# Substitutions in a helical minibinder against TusC

The starting design was an 81-residue minibinder with three helices set against sulfurtransferase complex subunit TusC from Idiomarinaceae.

Target sequence: MTMKRIAILQCSAARDSATEALDIALALASFDYPVQLILSDEAVKSLLNQPSKRYAMLELLDAEPIAISSTNITDTTALPANIDTVIVSPQQLKHHLNQFDEVLQFS

Starting binder sequence: ALNEELKKLAIRGFDFLFKLAETNEDARDIVYDVVKNFKELLRSIEGSKDPATQRFYRMFRDILESVIRKLGEFERRRGLQ

The predicted pose of the binder on its target:
């Protein structure tokens, strides 16, 4: 049995969009689906000012580390230590997305 | 408590996924793939006598039944077009 590997690409910090993206990622992770939440551009702001506590649940559900793809955040030291993250530069993002079978984009 | 929170989490996320699936074919494909794979998994462990495996089975069976019910509602809405 081969499960699809799924990327949830969040490009906006809009609260409704960010909540939907996170909840879909959490639902897939709770079913042990290979999923990665990817925060690009403005979406990284969702981790900077009083982020939802539910972002940390992705690691508890064995989802891939949240990928951060921003010109302004180039390492994880500015991000909350309790949220598992990895840097994927904007230049590498397209190549990174090619590794997934499905990409759901939220803007 | 934990099982109830996980159930609520999964159901809420799938509600958003079904909303997206009305206009997004990839989201629709993901839902069908999840249902297919987990039906196969649950069938494979249904008869296990291991207590931990049976707790896993019962929890995911309940969640999957909720997802399948929502899928039926989704399909009925589209069939009423």
């Amino acid at each position: 049995m081969t499960m699809k590997r799924i990327a949830i690409l969040q490009c906006s910090a809009a609260r409704d969009s960010a909540t939907e993206a996170l909840d879909i990622a959490l639902a897939l992770a709770s079913f042990d689906y290979p999923v990665q939440l990817i925060l690009s551009d403005e979406a990284v702001k969702s981790l900077l000012n009083q982020p939802s506590k539910r972002y940390a649940m992705l690691e508890l559900l064995d989802a891939e580390p949240i990928a951060i793809s921003s010109t302004n955040i180039t390492d994880t030291t500015a991000l909350p230590a309790n949220i598992d993250t990895v840097i994927v530069s904007p230049q590498q993002l397209k190549h990174h997305l090619n590794q997934f079978d499905e990409v759901l984009q939220f803007s | 408590a934990l099982n109830e929170e996980l159930k609520k989490l999964a159901i809420r996320g799938f509600d958003f996924l079904f909303k997206l699936a009305e206009t997004n074919e990839d989201a629709r494909d993901i839902v069908y793939d999840v249902v297919k794979n987990f039906k196969e998994l649950l069938r494979s462990i249904e008869g296990s006598k291991d207590p931990a495996t049976q707790r896993f089975y019962r929890m995911f069976r309940d969640i999957l039944e909720s997802v399948i019910r929502k899928l039926g509602e989704f399909e009925r809405r589209r069939g009423l077009q």

Binder helix 1 lay along the target helix spanning Glu20 to Phe31. Helix 2 met the target's strands, N-terminus and Tyr33, while helix 3 rested on target Phe31. All structures here, and every gain, loss or lack of change, were computed rather than measured. Each design introduced substitutions into the current lead, the highest-ranked binder at that point.

## Design 1

Leucine 6 to isoleucine was paired with asparagine 24 to tyrosine. The leucine had rested on target Ser30, and the asparagine had grazed target Leu104. The design ranked far lower than the start. No reliable complex was predicted, and neither substitution could be singled out.

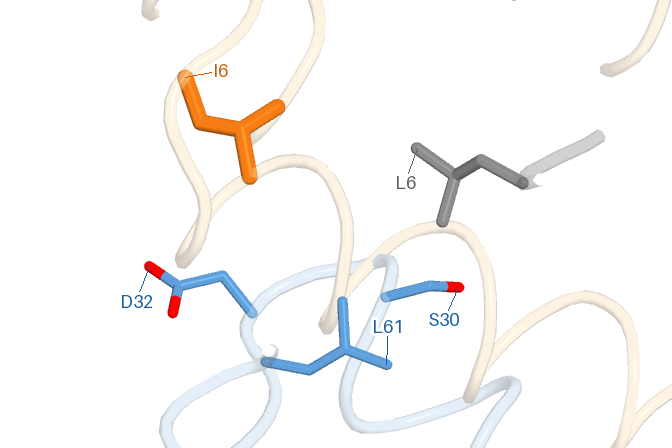
Leucine 6 to isoleucine, overlaid on the lead's pose, with the old side chain gray, the new orange, and target Ser30, Asp32 and Leu61 blue. The close-ups each come from a single predicted structure, whose polar contacts are dashed; the text counts only contacts that most of the models share.

## Design 2

Asparagine 37, which touched target Met1 and hydrogen-bonded to target Tyr33, was changed to glutamate, and phenylalanine 38, against target Phe31, to methionine. This was a much poorer predicted binder, with a placement too uncertain to interpret.

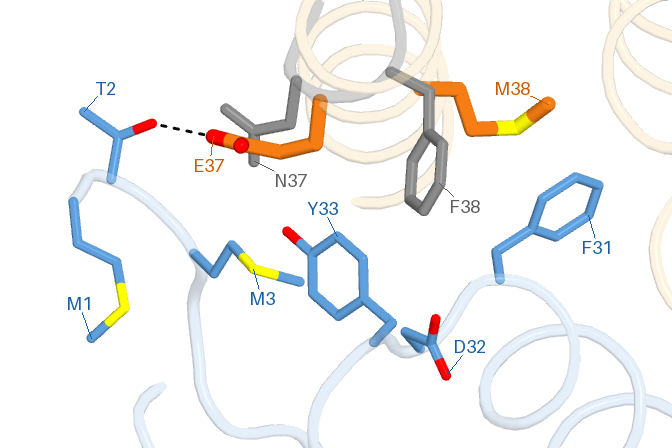
Asparagine 37 to glutamate and phenylalanine 38 to methionine, near target Met1, Phe31 and Tyr33.

## Design 3

Alanine 10 to leucine enlarged a helix 1 residue that had skimmed target Ala27, Ser30 and Phe31. The predicted effect was negative. The leucine packed against target Ala27 and Ser30, but binder Leu6, Leu9 and Ile63 lost or switched partners, suggesting that its bulk unsettled this lead's fit.

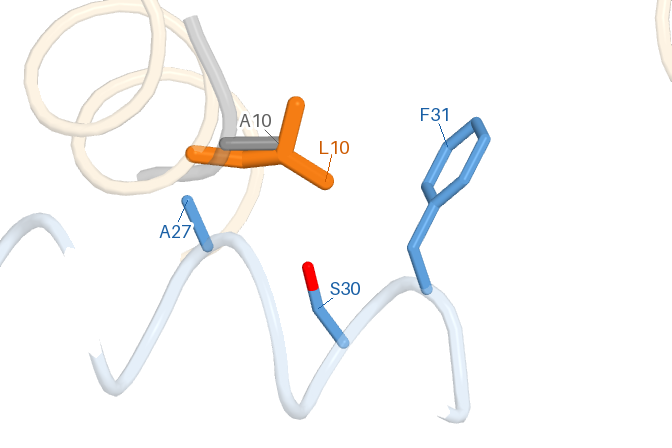
Alanine 10 to leucine, beside target Ala27, Ser30 and Phe31.

## Design 4

Helix 2 received alanine 27 to glutamate, at a glancing contact with target Leu104, and asparagine 37 to isoleucine, at the hydrogen bond to target Tyr33. By the model, binding was far less likely. No dependable pose emerged; either charge beside a nonpolar residue or the missing hydrogen bond could have contributed.

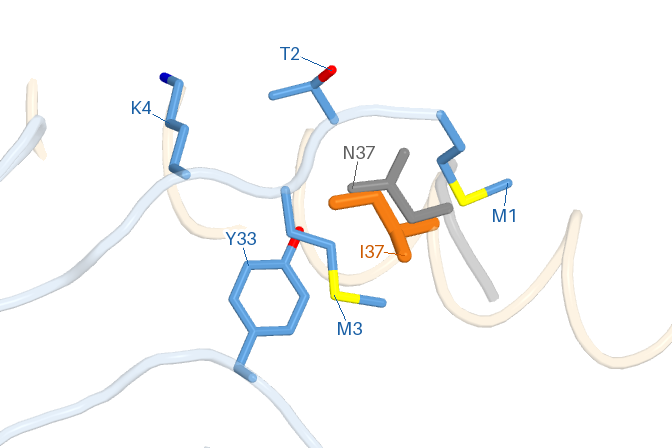
Asparagine 37 to isoleucine, overlaid on the lead's pose near target Met1 and Tyr33.

## Design 5

Leucine 6 to lysine and leucine 20 to phenylalanine altered helix 1, where the first had met target Ser30 and the second target Leu104 and Phe106. The pair ranked lower. The lysine lay against target Leu61, and the phenylalanine against target Ile24 and Phe106. Either rearrangement might have carried the cost.

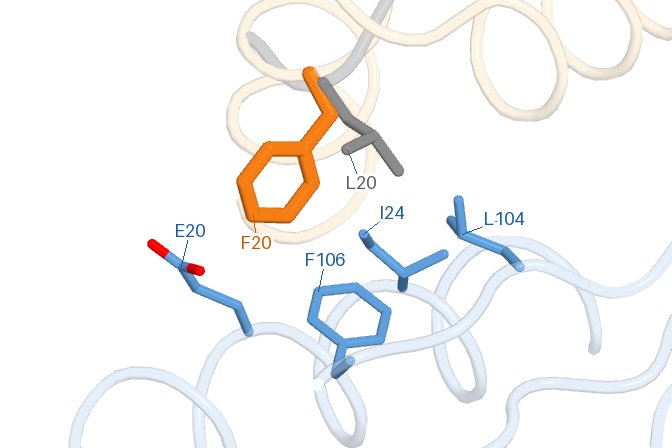
Leucine 20 to phenylalanine, with target Ile24, Leu104 and Phe106.

## Design 6

Phenylalanine 16, whose ring covered target Glu20, Asp23 and Ile24, was changed to serine. The design was predicted to bind worse. Serine reached only target Ile24, so the ring's broad coverage of that helix probably mattered.

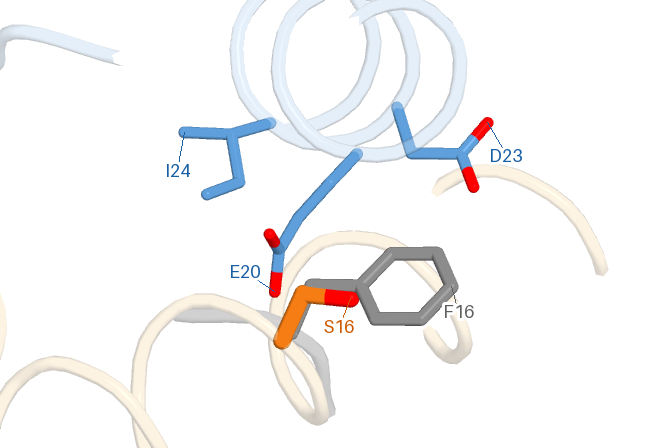
Phenylalanine 16 to serine, facing target Glu20, Asp23 and Ile24.

## Design 7

Glycine 13, just within reach of target Asp23, Ile24 and Ala27, was changed to tyrosine, and asparagine 37, the partner of target Tyr33, to glycine. The predicted effect was strongly negative. The binder could not be placed reliably. Tyrosine may have crowded the closely apposed helices, while glycine offered no side-chain hydrogen bond.

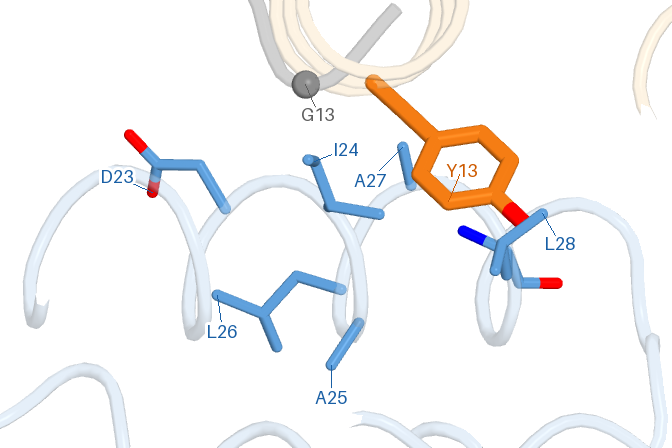
Glycine 13 to tyrosine, overlaid on the lead's pose beside target Asp23, Ile24 and Ala27.

## Design 8

Asparagine 37 to aspartate and phenylalanine 38 to threonine replaced the helix 2 neighbors that met target Met1, Tyr33 and Phe31. The design ranked much lower and had no well-defined pose. Added charge and lost aromatic packing were both plausible causes.

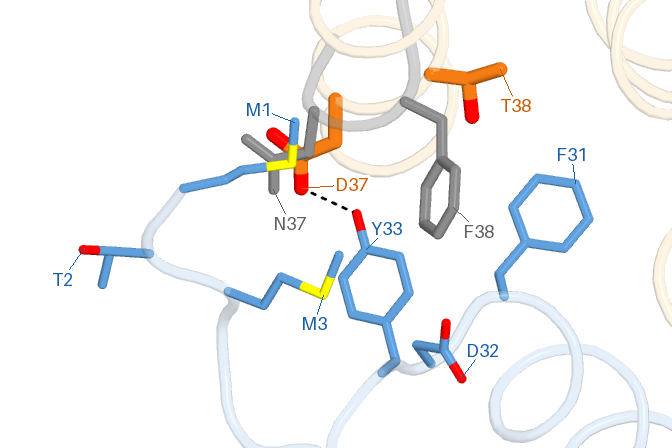
Asparagine 37 to aspartate and phenylalanine 38 to threonine, near target Phe31, Asp32 and Tyr33.

## Design 9

Phenylalanine 56 to arginine changed a helix 3 residue with no consistent target contact. The result was a better predicted binder and became the current lead. The arginine formed a salt bridge with target Asp32, a likely source of the gain. Elsewhere, binder Phe16 reached target Thr19, and binder Leu6 left target Ser30.

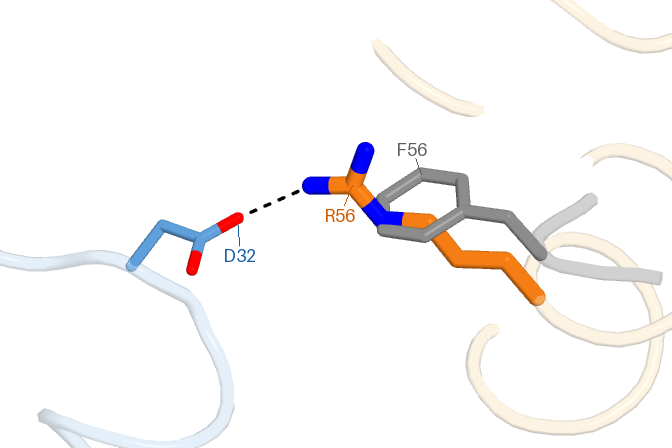
Phenylalanine 56 to arginine, with target Asp32.

## Design 10

Aspartate 26 to serine accompanied phenylalanine 60 to leucine. The aspartate had sat near the similarly charged target Glu102, and the phenylalanine only brushed target Ser30, Phe31 and Asp32 in this lead. The design ranked higher, and both substitutions were carried forward. The serine hydrogen-bonded to target Glu102, and the leucine packed against target Phe31. Relieved repulsion, closer packing or both may have helped.

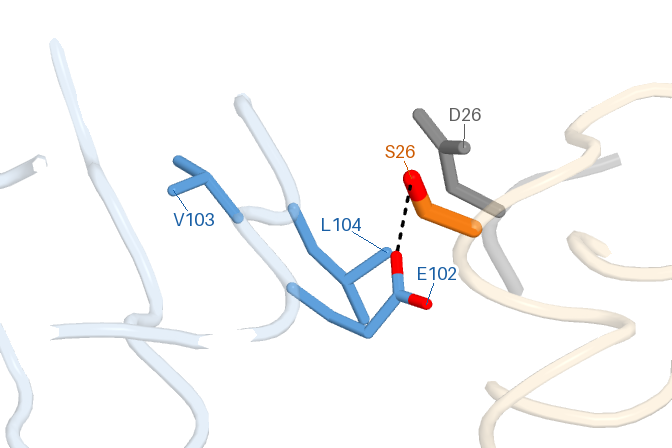
Aspartate 26 to serine, beside target Glu102, Val103 and Leu104.

## Design 11

Asparagine 37, still against target Met1 and Tyr33, was changed to aspartate, and lysine 49, a loop residue without a regular target partner, to glutamate. Predicted binding was worse. The aspartate kept the hydrogen bond to target Tyr33, but binder Asp33 and Val34 each lost one to it. New salt bridges to target Lys4 and Glu20 apparently did not compensate.

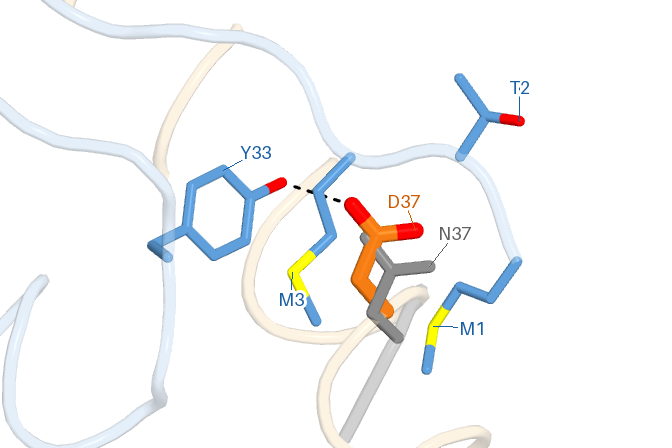
Asparagine 37 to aspartate, with target Met1, Met3 and Tyr33.

## Design 12

Asparagine 37 to aspartate was made alone, at the same contact with target Met1 and Tyr33. It gave a far poorer predicted binder. The hydrogen bond persisted, but binder Asp33 again traded contacts with target Tyr33 for a salt bridge to target Lys4, suggesting that the extra charge disturbed this polar network. The contacts did not explain why the loss exceeded that of design 11.

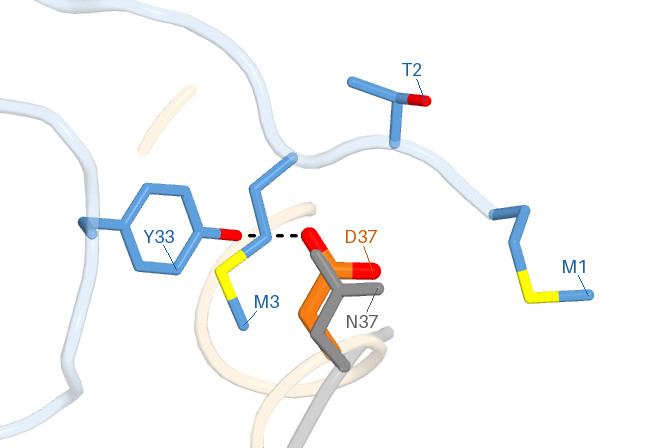
Asparagine 37 to aspartate, near target Met1, Thr2, Met3 and Tyr33.

## Design 13

Arginine 12 to phenylalanine and arginine 56 to alanine replaced the salt-bridge partners of target Asp23 and Asp32, respectively. The model judged binding much less likely and gave no trustworthy pose. Losing both charge pairs was a probable cause, though their shares could not be separated.

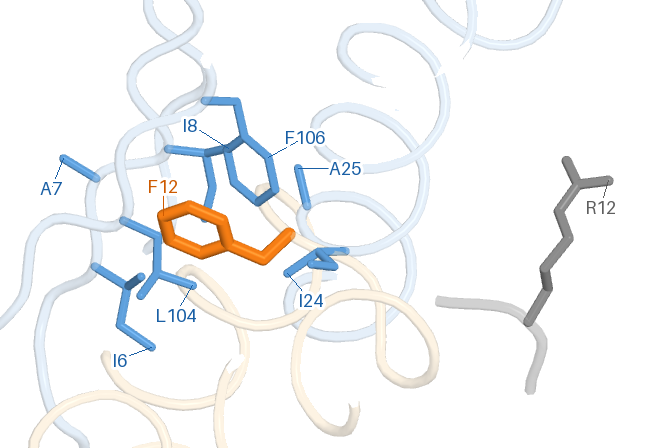
Arginine 12 to phenylalanine, overlaid on the lead's pose, with target Ile6, Ile24, Leu104 and Phe106.

## Design 14

Leucine 6, by now against target Met57 and Leu61, was changed to isoleucine, and phenylalanine 38, on target Phe31, to glycine. This design was predicted to bind far better and became the current lead. The isoleucine retained target Leu61, while the glycine scarcely reached target Phe31. Binder Leu2 gained target Leu60, binder Asn37 met target Met3, and binder Lys19 formed a salt bridge with target Glu20. Removing the ring may have let the helices settle differently, but neither substitution was tested alone, and both positions had been altered in pairs that ranked far lower.

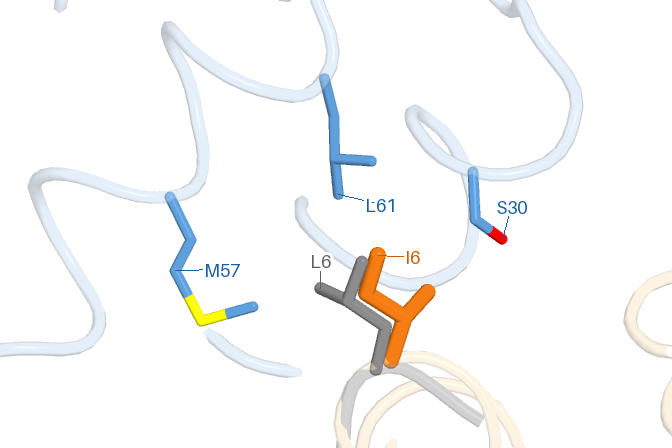
Leucine 6 to isoleucine, with target Ser30, Met57 and Leu61.

## Design 15

Alanine 10, now resting on target Ala27, was changed to phenylalanine. The predicted effect was neutral, and the lead was retained. The ring reached target Leu26, Ser30, Met57 and Leu61, but binder Leu2 lost target Leu60, perhaps offsetting the added packing.

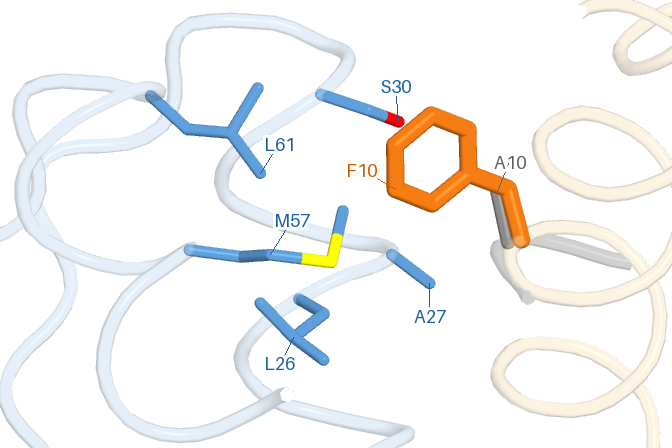
Alanine 10 to phenylalanine, among target Leu26, Ala27, Ser30, Met57 and Leu61.

## Design 16

Phenylalanine 14, against target Ala27 and Phe31, was changed to leucine, and arginine 56, paired with target Asp32, to glycine. The design ranked far lower. The leucine kept both partners, whereas the salt bridge vanished and several helix 1 contacts were lost. The missing charge, glycine's flexibility within a helix and leucine's smaller surface could each have contributed.

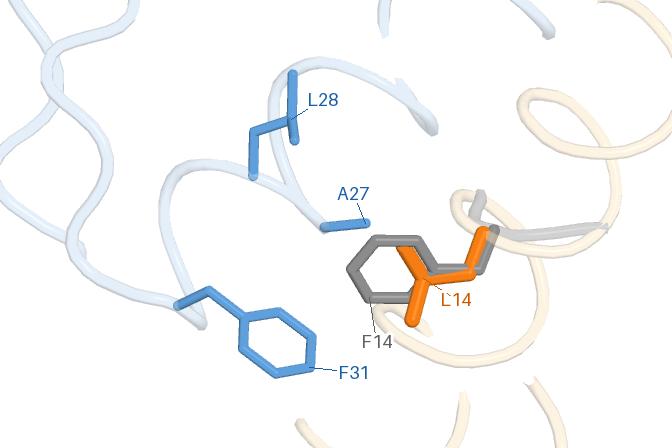
Phenylalanine 14 to leucine, facing target Ala27, Leu28 and Phe31.

## Design 17

Serine 26 to alanine and lysine 36 to arginine replaced a hydrogen-bond partner of target Glu102 and a neighbor of target Met1. The ranking was essentially unchanged, and neither was kept. The alanine only skimmed the target strand, and the arginine made no lasting contact, suggesting that both original interactions were dispensable.

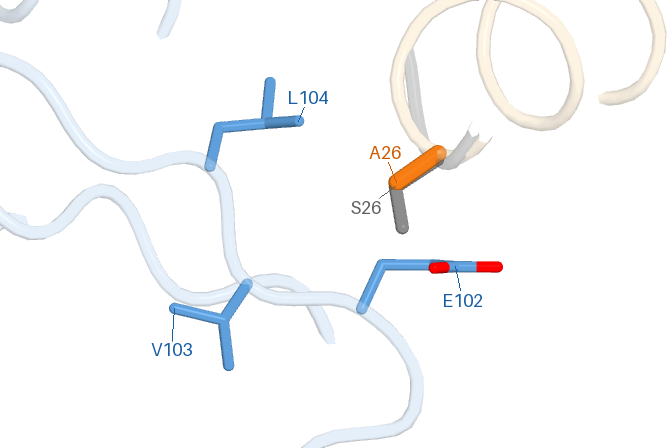
Serine 26 to alanine, beside target Glu102, Val103 and Leu104.

## Design 18

Asparagine 37, which met target Met3 and Tyr33, was changed to methionine, and isoleucine 63, on target Phe31, to lysine. The pair was predicted to bind much worse. Both kept their neighbors, but the hydrogen bond to target Tyr33 was gone and a charged side chain occupied a nonpolar patch. Either could have explained the decline.

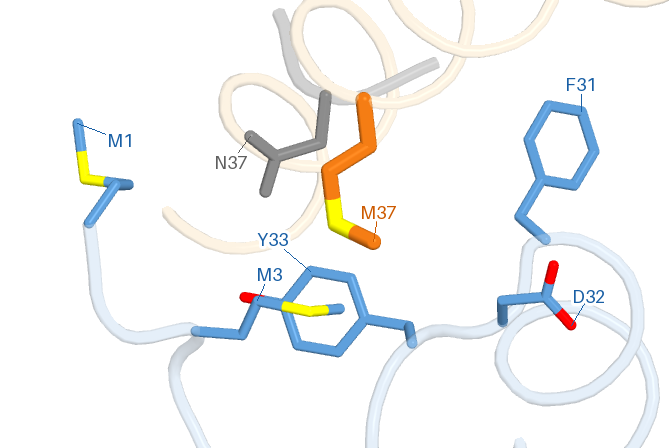
Asparagine 37 to methionine, near target Met3, Phe31 and Tyr33.

## Design 19

Leucine 20 to glutamine made a contact with target Leu104 and Phe106 polar. By the model, this design was about as likely to bind as the current lead, which stayed in place. The glutamine still lay against target Phe106, which may have been sufficient.

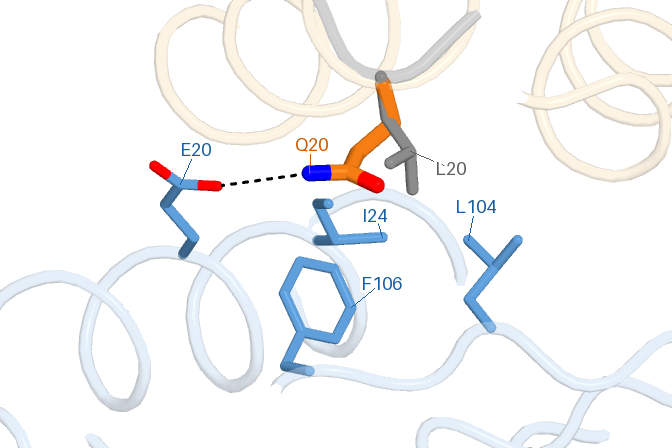
Leucine 20 to glutamine, with target Ile24, Leu104 and Phe106.

## The final design and the target's preferences

Design 14 ranked highest overall and was a far better predicted binder than the start. It carried leucine 6 to isoleucine, aspartate 26 to serine, phenylalanine 38 to glycine, phenylalanine 56 to arginine and phenylalanine 60 to leucine.

Final binder sequence: ALNEEIKKLAIRGFDFLFKLAETNESARDIVYDVVKNGKELLRSIEGSKDPATQRRYRMLRDILESVIRKLGEFERRRGLQ

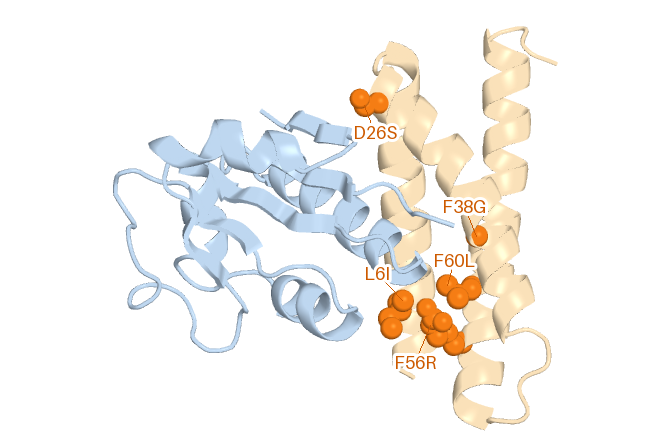
The final complex, with the target pale blue, the binder pale orange and side chains differing from the start as orange spheres.

The predictions favored a nonpolar center, with binder Phe14, Leu41, Leu60, Ile63 and Leu64 around target Phe31, a large ring at binder position 16 across the target helix, and binder Ile30 on the strands. Around it, binder Arg12, Lys19 and Arg56 paired with target Asp23, Glu20 and Asp32, although only the arginine at 56 was tested alone. Binder position 37 appeared to need a neutral hydrogen-bonding partner for target Tyr33: every design replacing its asparagine ranked lower, with aspartate the only replacement made in isolation. A small uncharged residue suited binder position 26, position 20 tolerated glutamine, and position 38 needed no ring.

On the binder, the predictions disfavored an acid at 37 and a small polar residue at 16, and gave no reward for bulk at 10. Less certainly, because the substitutions came in pairs, they also argued against a large residue at 13, a charge at 63 and removal of the arginines facing the target's aspartates.